Q: A phenylalanine sits among lysines in a loop of our target, a bacterial RNase H type-1 domain-containing protein. We start from these sequences.

Target: MAKHQLVIFCDGGARGNPGSAAAAFVVKDGAGNIQGKRGKLFDKLRARPFDYAPLGKLGAGRARPFDYAQGKFLGVTTNNVAEYQAVVEALAWIKGNLTQGTDLANLEIRFYLDSSLVVNQLRGKFKVKDRKLRDLLAEVRGRERELGAVRISYDYVPREENSEADRTVNETLDRVMGRM

Starting minibinder: NETLETVDEILRYLAANGTLSAAERRKVRRLRRQYERYRRKYDRDGSLSASEWAAVEAIMFQLGYLV

The predicted pose of the binder on its target:
């Protein structure tokens, strides 16, 4: 059984298809893998102690999970490319920030996406004929191999259950386009 | 239902992408017509039989190979 689990929500979107696009991922850190006493998976990113109390909530002194979200502007591209790029960015982030020497055989990464088409392509259930998507799938596979013995799964979630990643996409687009 | 959502998403993707051959477009139209019959039954009855689910899954995989 894996000793550590990462749960990652991914989303990508474009304003137009093609259009200005962004990819986003959200790492759910309810187990303190990034912060807290058990932050050994991402020691370089450990910036704050555990937050055990909800800010501003009545009657609660409970720990609040810390979620890490990252968005990336992609320029002009399509919705499906952006969704694949979100997975690529998340895998690259994990590789670049994972504590050196982590026992990868005891790490499980669970990805959630709100595109069942992309999920089934990532699971290897569907052949991918689109050249650009095939190249991105190959990049995902390469980054999976760079992580070694890690167990990785891809699962579908309904769009309403992917709202944080979706918001991060939109915030990324708003920041870039509003700065112009 | 994830299977029905997957077929719907594949059909939307294929409609937005114009890279299919003429033979492939004909296959998509045939499979879409077959699928719509099962979709209407599911919408009406709230269920499909085991053999009907198997047929929908076969449609899903055939369409998925065209993406």

What kind of evidence do we have?

A: Every structure and outcome is a computed prediction, untested by experiment. Each candidate carries replacements in the binder and is compared with the parent, the best design so far. The starting design has no reliably placed pose.

Q: Is Glu5Asp a stronger binder than the parent, or a weaker one?

A: Neither; predicted binding is equivalent. Shortening this acid in the first helix leaves the pose unsettled, and the parent stays.

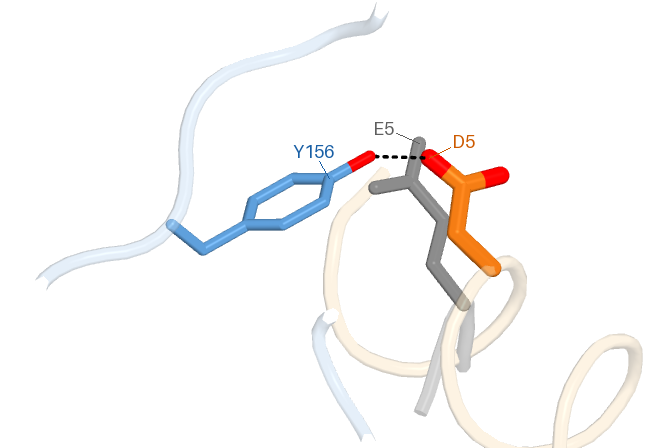
Glu5Asp near target Tyr156, with the old side chain gray, the new one orange and target residues blue. Here and below, any dashes link polar atoms that lie close in one sampled model; a bond that most other predictions lack is treated as absent in the text.

Q: What happens to binding with Tyr65Arg?

A: It is roughly unchanged in the prediction. A positive charge replaces a ring in the third helix, but no dependable pose emerges. The parent stays.

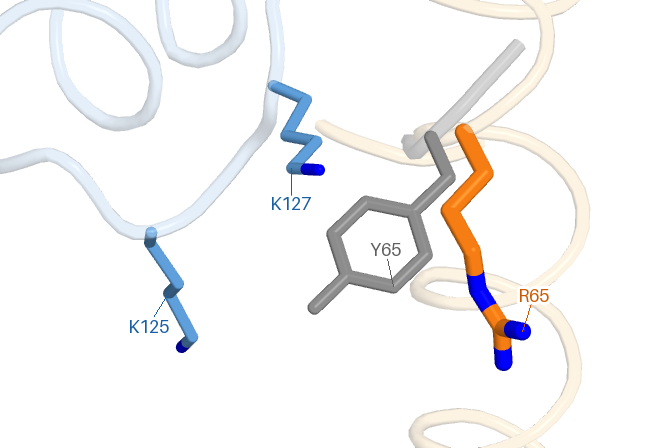
Tyr65Arg near target Lys125 and Lys127.

Q: Would Glu2Asn be preferred over the parent?

A: No; neither is predicted to bind better. The shorter, neutral side chain in the first helix rests against target Tyr156, but brings no advantage and is dropped.

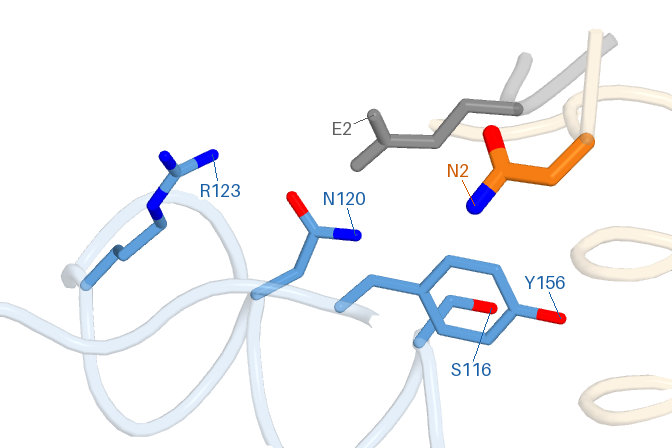
Glu2Asn with target Ser116, Asn120, Arg123 and Tyr156.

Q: Is Glu9Thr+Ile10Trp stronger or weaker?

A: Weaker, by prediction, so it is discarded. The first helix loses an acid and gains a bulky ring. With both poses uncertain, contacts cannot explain the decline.

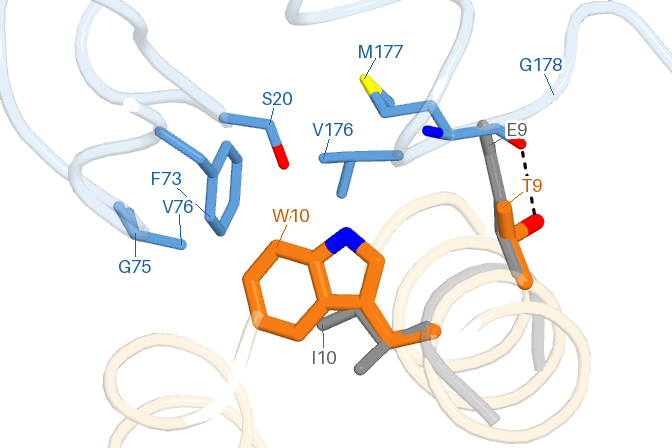
Glu9Thr+Ile10Trp, the old binder laid onto the new pose, near target residues including Phe73, Val76 and Met177.

Q: What does Ala55Gln do to binding?

A: Nothing really, as modelled. A longer polar side chain in the third helix leaves the placement unresolved, and the parent stays.

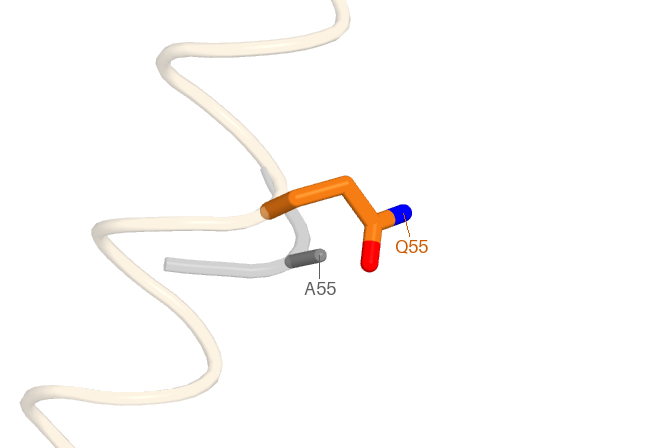
Ala55Gln, with no target residue close enough to draw.

Q: Would Glu5Leu+Ser21Asp be preferred?

A: Yes, it is predicted to bind better and becomes the parent. A defined pose appears, with Leu5 against target Tyr156, whose ring plausibly suits a nonpolar neighbor. Asp21, in a binder loop, makes no lasting contact. Since the replacements arrive together, neither earns sole credit.

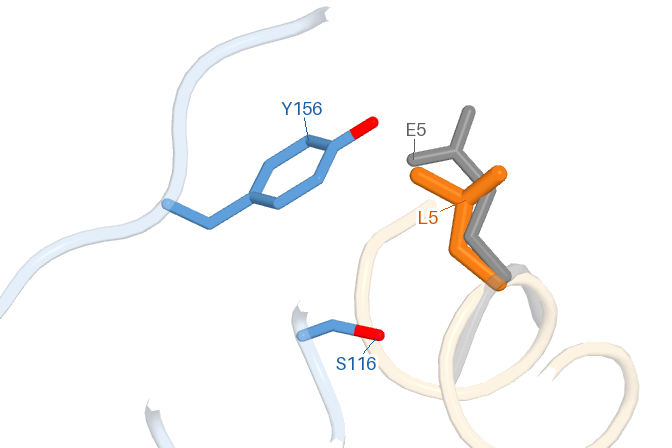
Glu5Leu with target Ser116 and Tyr156.

Q: Which describes Glu2Gln+Thr6Phe+Gly64Leu, stronger or weaker?

A: Weaker, in the model, so the parent stays. In the parent, Glu2 forms a salt bridge with target Arg123, Thr6 hydrogen-bonds to target Ser116 and leans on Phe126, and Gly64 grazes target Phe126 and Lys127. The candidate loses its defined pose. Crowding at positions 6 and 64, or the missing polar contacts, could be responsible.

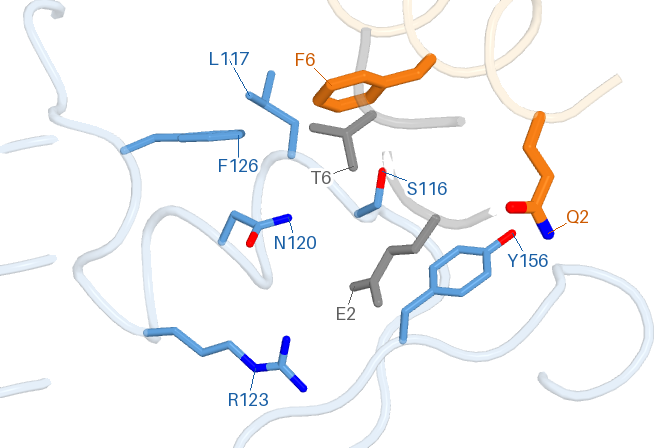
Thr6Phe and Glu2Gln with target Ser116, Arg123, Phe126 and Tyr156.

Q: What happens with Glu9Phe+Glu24Gln+Phe61Glu?

A: Predicted binding gets much weaker, the pose becomes uncertain, and the candidate is dropped. The parent's Glu9 hydrogen-bonds to target Ser115 and Ser116 and to the backbone of Ser116 and Leu117, which a phenyl ring cannot do. Glu24, in the second helix, pairs with target Lys129, while Phe61, in the third, lies against target Lys125 and Phe126. Polar and nonpolar contacts go together, so their shares are unknown.

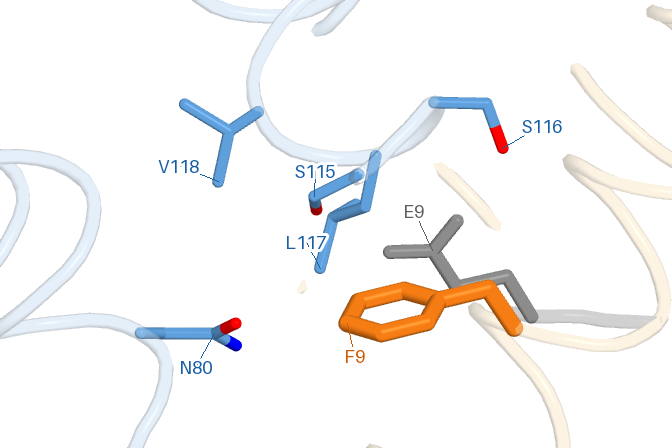
Glu9Phe with target Asn80, Ser115, Ser116, Leu117 and Val118.

Q: Would Ile10Val be preferred?

A: Yes, it is predicted to bind far better and becomes the parent. Both side chains nestle against target Leu117 and Phe126, but valine is smaller by a carbon. Binder Gly64 gains a backbone hydrogen bond with target Lys127. The binder's terminal Val67 moves from target Leu117 to Phe126, giving up a backbone bond to Asp130. The smaller residue may let the binder seat better against this loop.

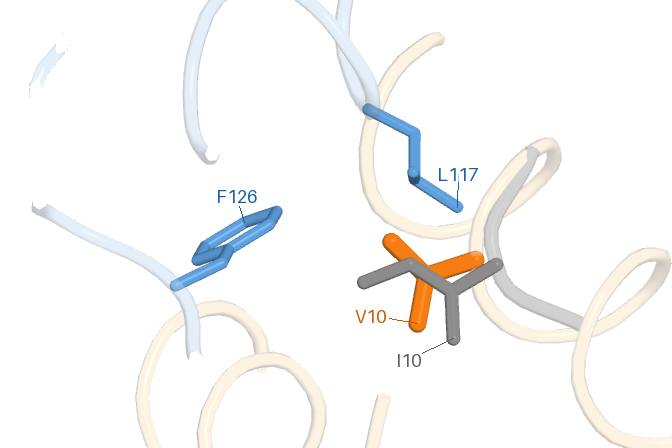
Ile10Val with target Leu117 and Phe126.

Q: Is Leu5Glu+Asn17Asp+Thr19Ser stronger or weaker?

A: Far weaker, as computed, and it is discarded. Glu5 still meets target Tyr156, adding a hydrogen bond, while binder loop residues Asp17 and Ser19 now brush target Lys129. Binder Glu2 pairs with target Arg123, and Val67 meets target Leu117. However, Val10 loses target Leu117, and Phe61 and Val67 lose target Phe126. That lost packing probably outweighs the gains, though no single replacement can be blamed.

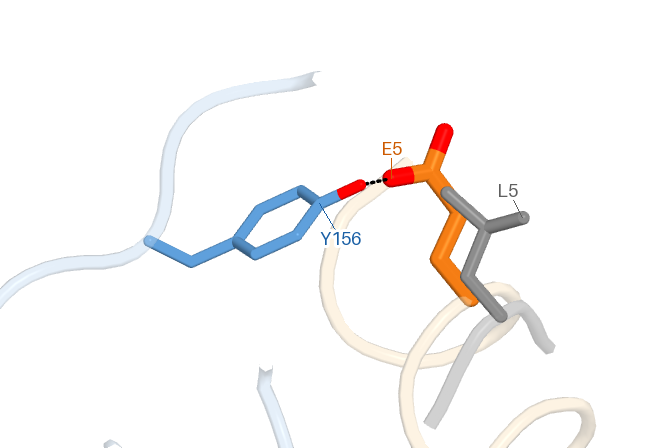
Leu5Glu beside target Tyr156.

Q: How does binding respond to Arg39Lys+Lys41Arg+Tyr65Arg?

A: It improves in the prediction, making this the parent. Positions 39 and 41, in the second helix, keep their charge and have no steady target contact. Tyr65 lies against target Lys127, whereas Arg65 only skims Lys127 and Lys129. Binder Leu5 also eases off target Tyr156. These contacts do not explain the gain, and Tyr65Arg alone made no difference in the starting design.

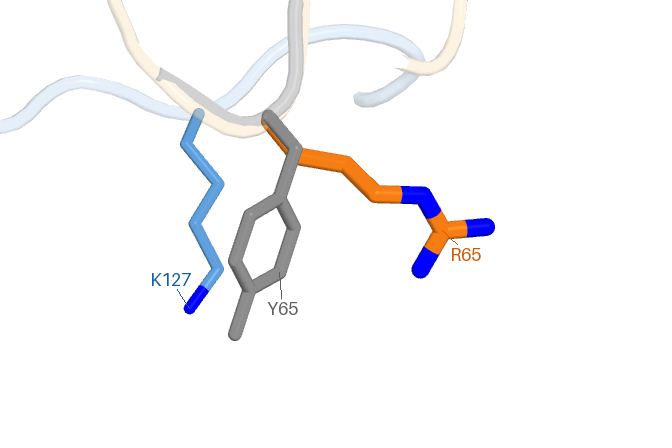
Tyr65Arg beside target Lys127.

Q: Would Ala16Ile be preferred?

A: No; modelled binding is about equal, and the parent stays. Neither side chain at this first-helix position holds on to the target. Binder Leu5 settles back on target Tyr156 without apparent benefit.

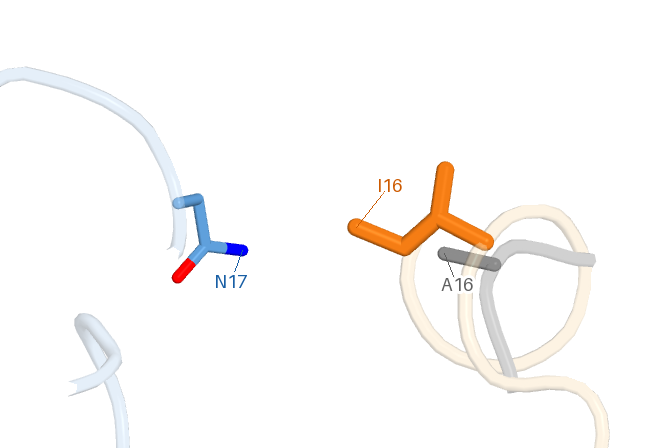
Ala16Ile near the target's Asn17.

Q: Is Glu24Tyr stronger or weaker?

A: Neither, by prediction, so the parent stays. The salt bridge to target Lys129 disappears, and tyrosine supplies no steady substitute. That ion pair seems dispensable, perhaps because water competes well for such charges.

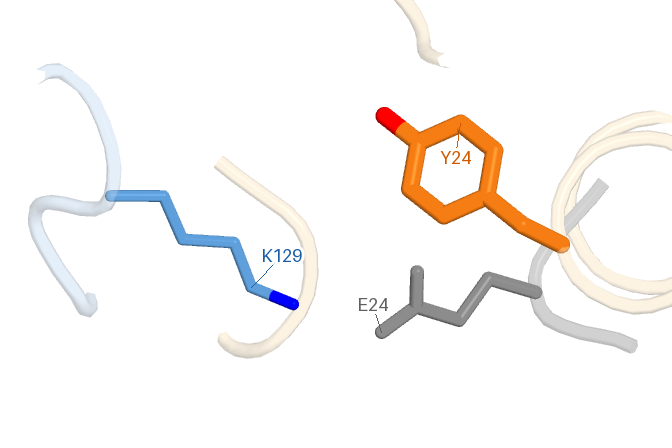
Glu24Tyr near target Lys129.

Q: What happens with Glu24Arg+Arg65Glu?

A: Predicted binding gets much weaker, so it is dropped. Arg24 loses the bridge to target Lys129, and Glu65, like arginine, merely skims target Lys127 and Lys129. Binder Thr6 stops packing against target Ser116, and Glu9 and Gly64 lose their bonds to the backbone of target Leu117 and Lys127, respectively. Leu5 and Val67 pick up packing on target Tyr156 and Leu117. Since Tyr24 is tolerated, the missing bridge alone is an unlikely cause. Arg24 may repel the lysine, but Glu65 could also contribute.

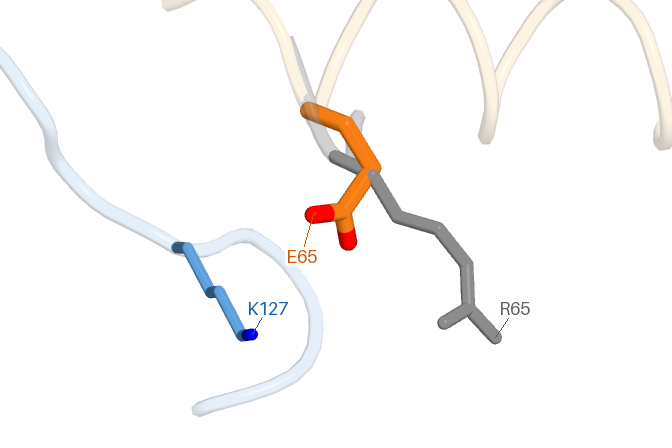
Arg65Glu beside target Lys127.

Q: Would Val67Ser be preferred?

A: No, the parent is expected to bind far better and stays. Val67 covers target Phe126 and shares a backbone hydrogen bond with Lys129. Serine instead bonds to target Gln121 and the backbone of Lys127. Binder Val10 also loses target Leu117, while Leu5 regains Tyr156. The new hydrogen bonds apparently cannot make up for nonpolar packing here.

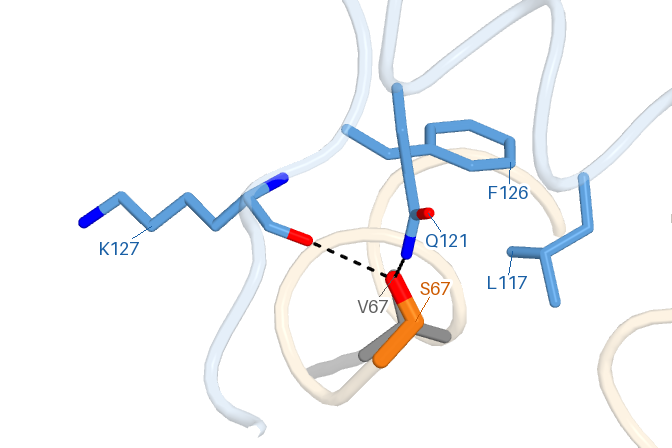
Val67Ser with target Leu117, Gln121, Phe126 and Lys127.

Q: Is Thr3Val+Leu5Asp+Asn17Gln stronger or weaker?

A: Neither; computed binding is equivalent, and the parent stays. Binder positions 3 and 17 have no steady target contact before or after. Asp5, like leucine, only grazes target Ser116 and Tyr156, suggesting that this parent does not need a nonpolar residue there.

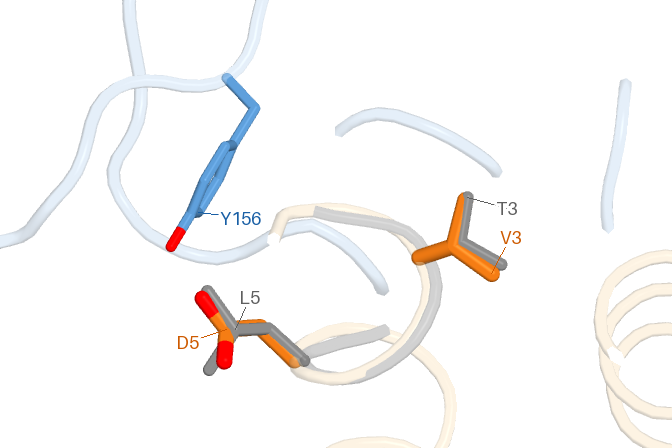
Leu5Asp and Thr3Val near target Tyr156.

Q: What does Val10Ile do to binding?

A: It gets much weaker in the model, so valine stays. Isoleucine still meets target Leu117 and Phe126, but binder Gly64 loses its bond to target Lys127. Val67 retreats from target Phe126 to Leu117 and Asp130, while Leu5 regains Tyr156. This mirrors Ile10Val, supporting the inference that size at position 10 governs how the binder's tail sits.

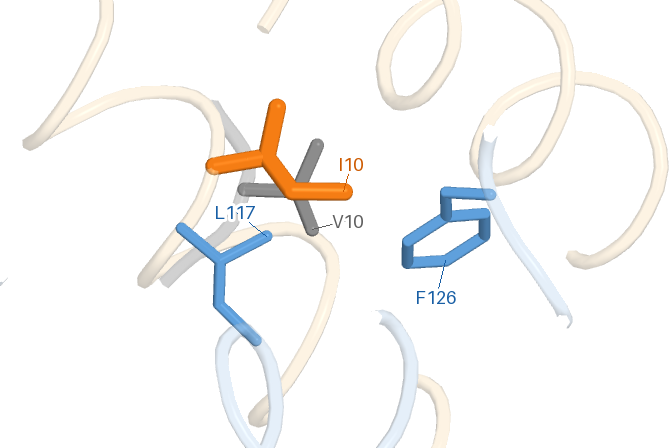
Val10Ile with target Leu117 and Phe126.

Q: Which design is best overall?

A: The one carrying Glu5Leu+Ile10Val+Ser21Asp+Arg39Lys+Lys41Arg+Tyr65Arg. It is predicted to bind far better than the start, with a confidently modelled interface.

Final minibinder: NETLLTVDEVLRYLAANGTLDAAERRKVRRLRRQYERYKRRYDRDGSLSASEWAAVEAIMFQLGRLV

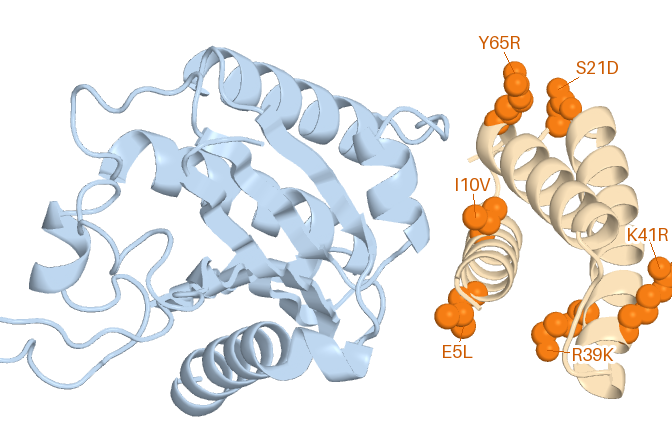
The whole final complex, with the target pale blue, the binder pale orange and side chains that differ from the start as orange spheres.

Q: What does this target want from a binder?

A: The predictions favor close nonpolar packing around target Phe126, supplied by binder Thr6, Val10, Met60, Phe61 and Val67, with Val10 and Tyr13 against target Leu117. Single replacements give the clearest guidance: valine over isoleucine at position 10, and valine over serine at 67.

Polar contacts flank that patch. Binder Glu9 and Thr6 hydrogen-bond around target Ser115 and Ser116, while Gly64 and Val67 pair with the backbone of the target's lysine-bearing loop. Binder Glu2 rests on target Tyr156. Positions 5 and 16 appear tolerant, and the Glu24 salt bridge optional.

The predictions argue against trading packing on target Phe126 for extra hydrogen bonds. Less certainly, since these replacements come in groups, they disfavor bulky residues at binder positions 6, 9 and 64, an acid at 61, and reversing the charges at 24 and 65 together.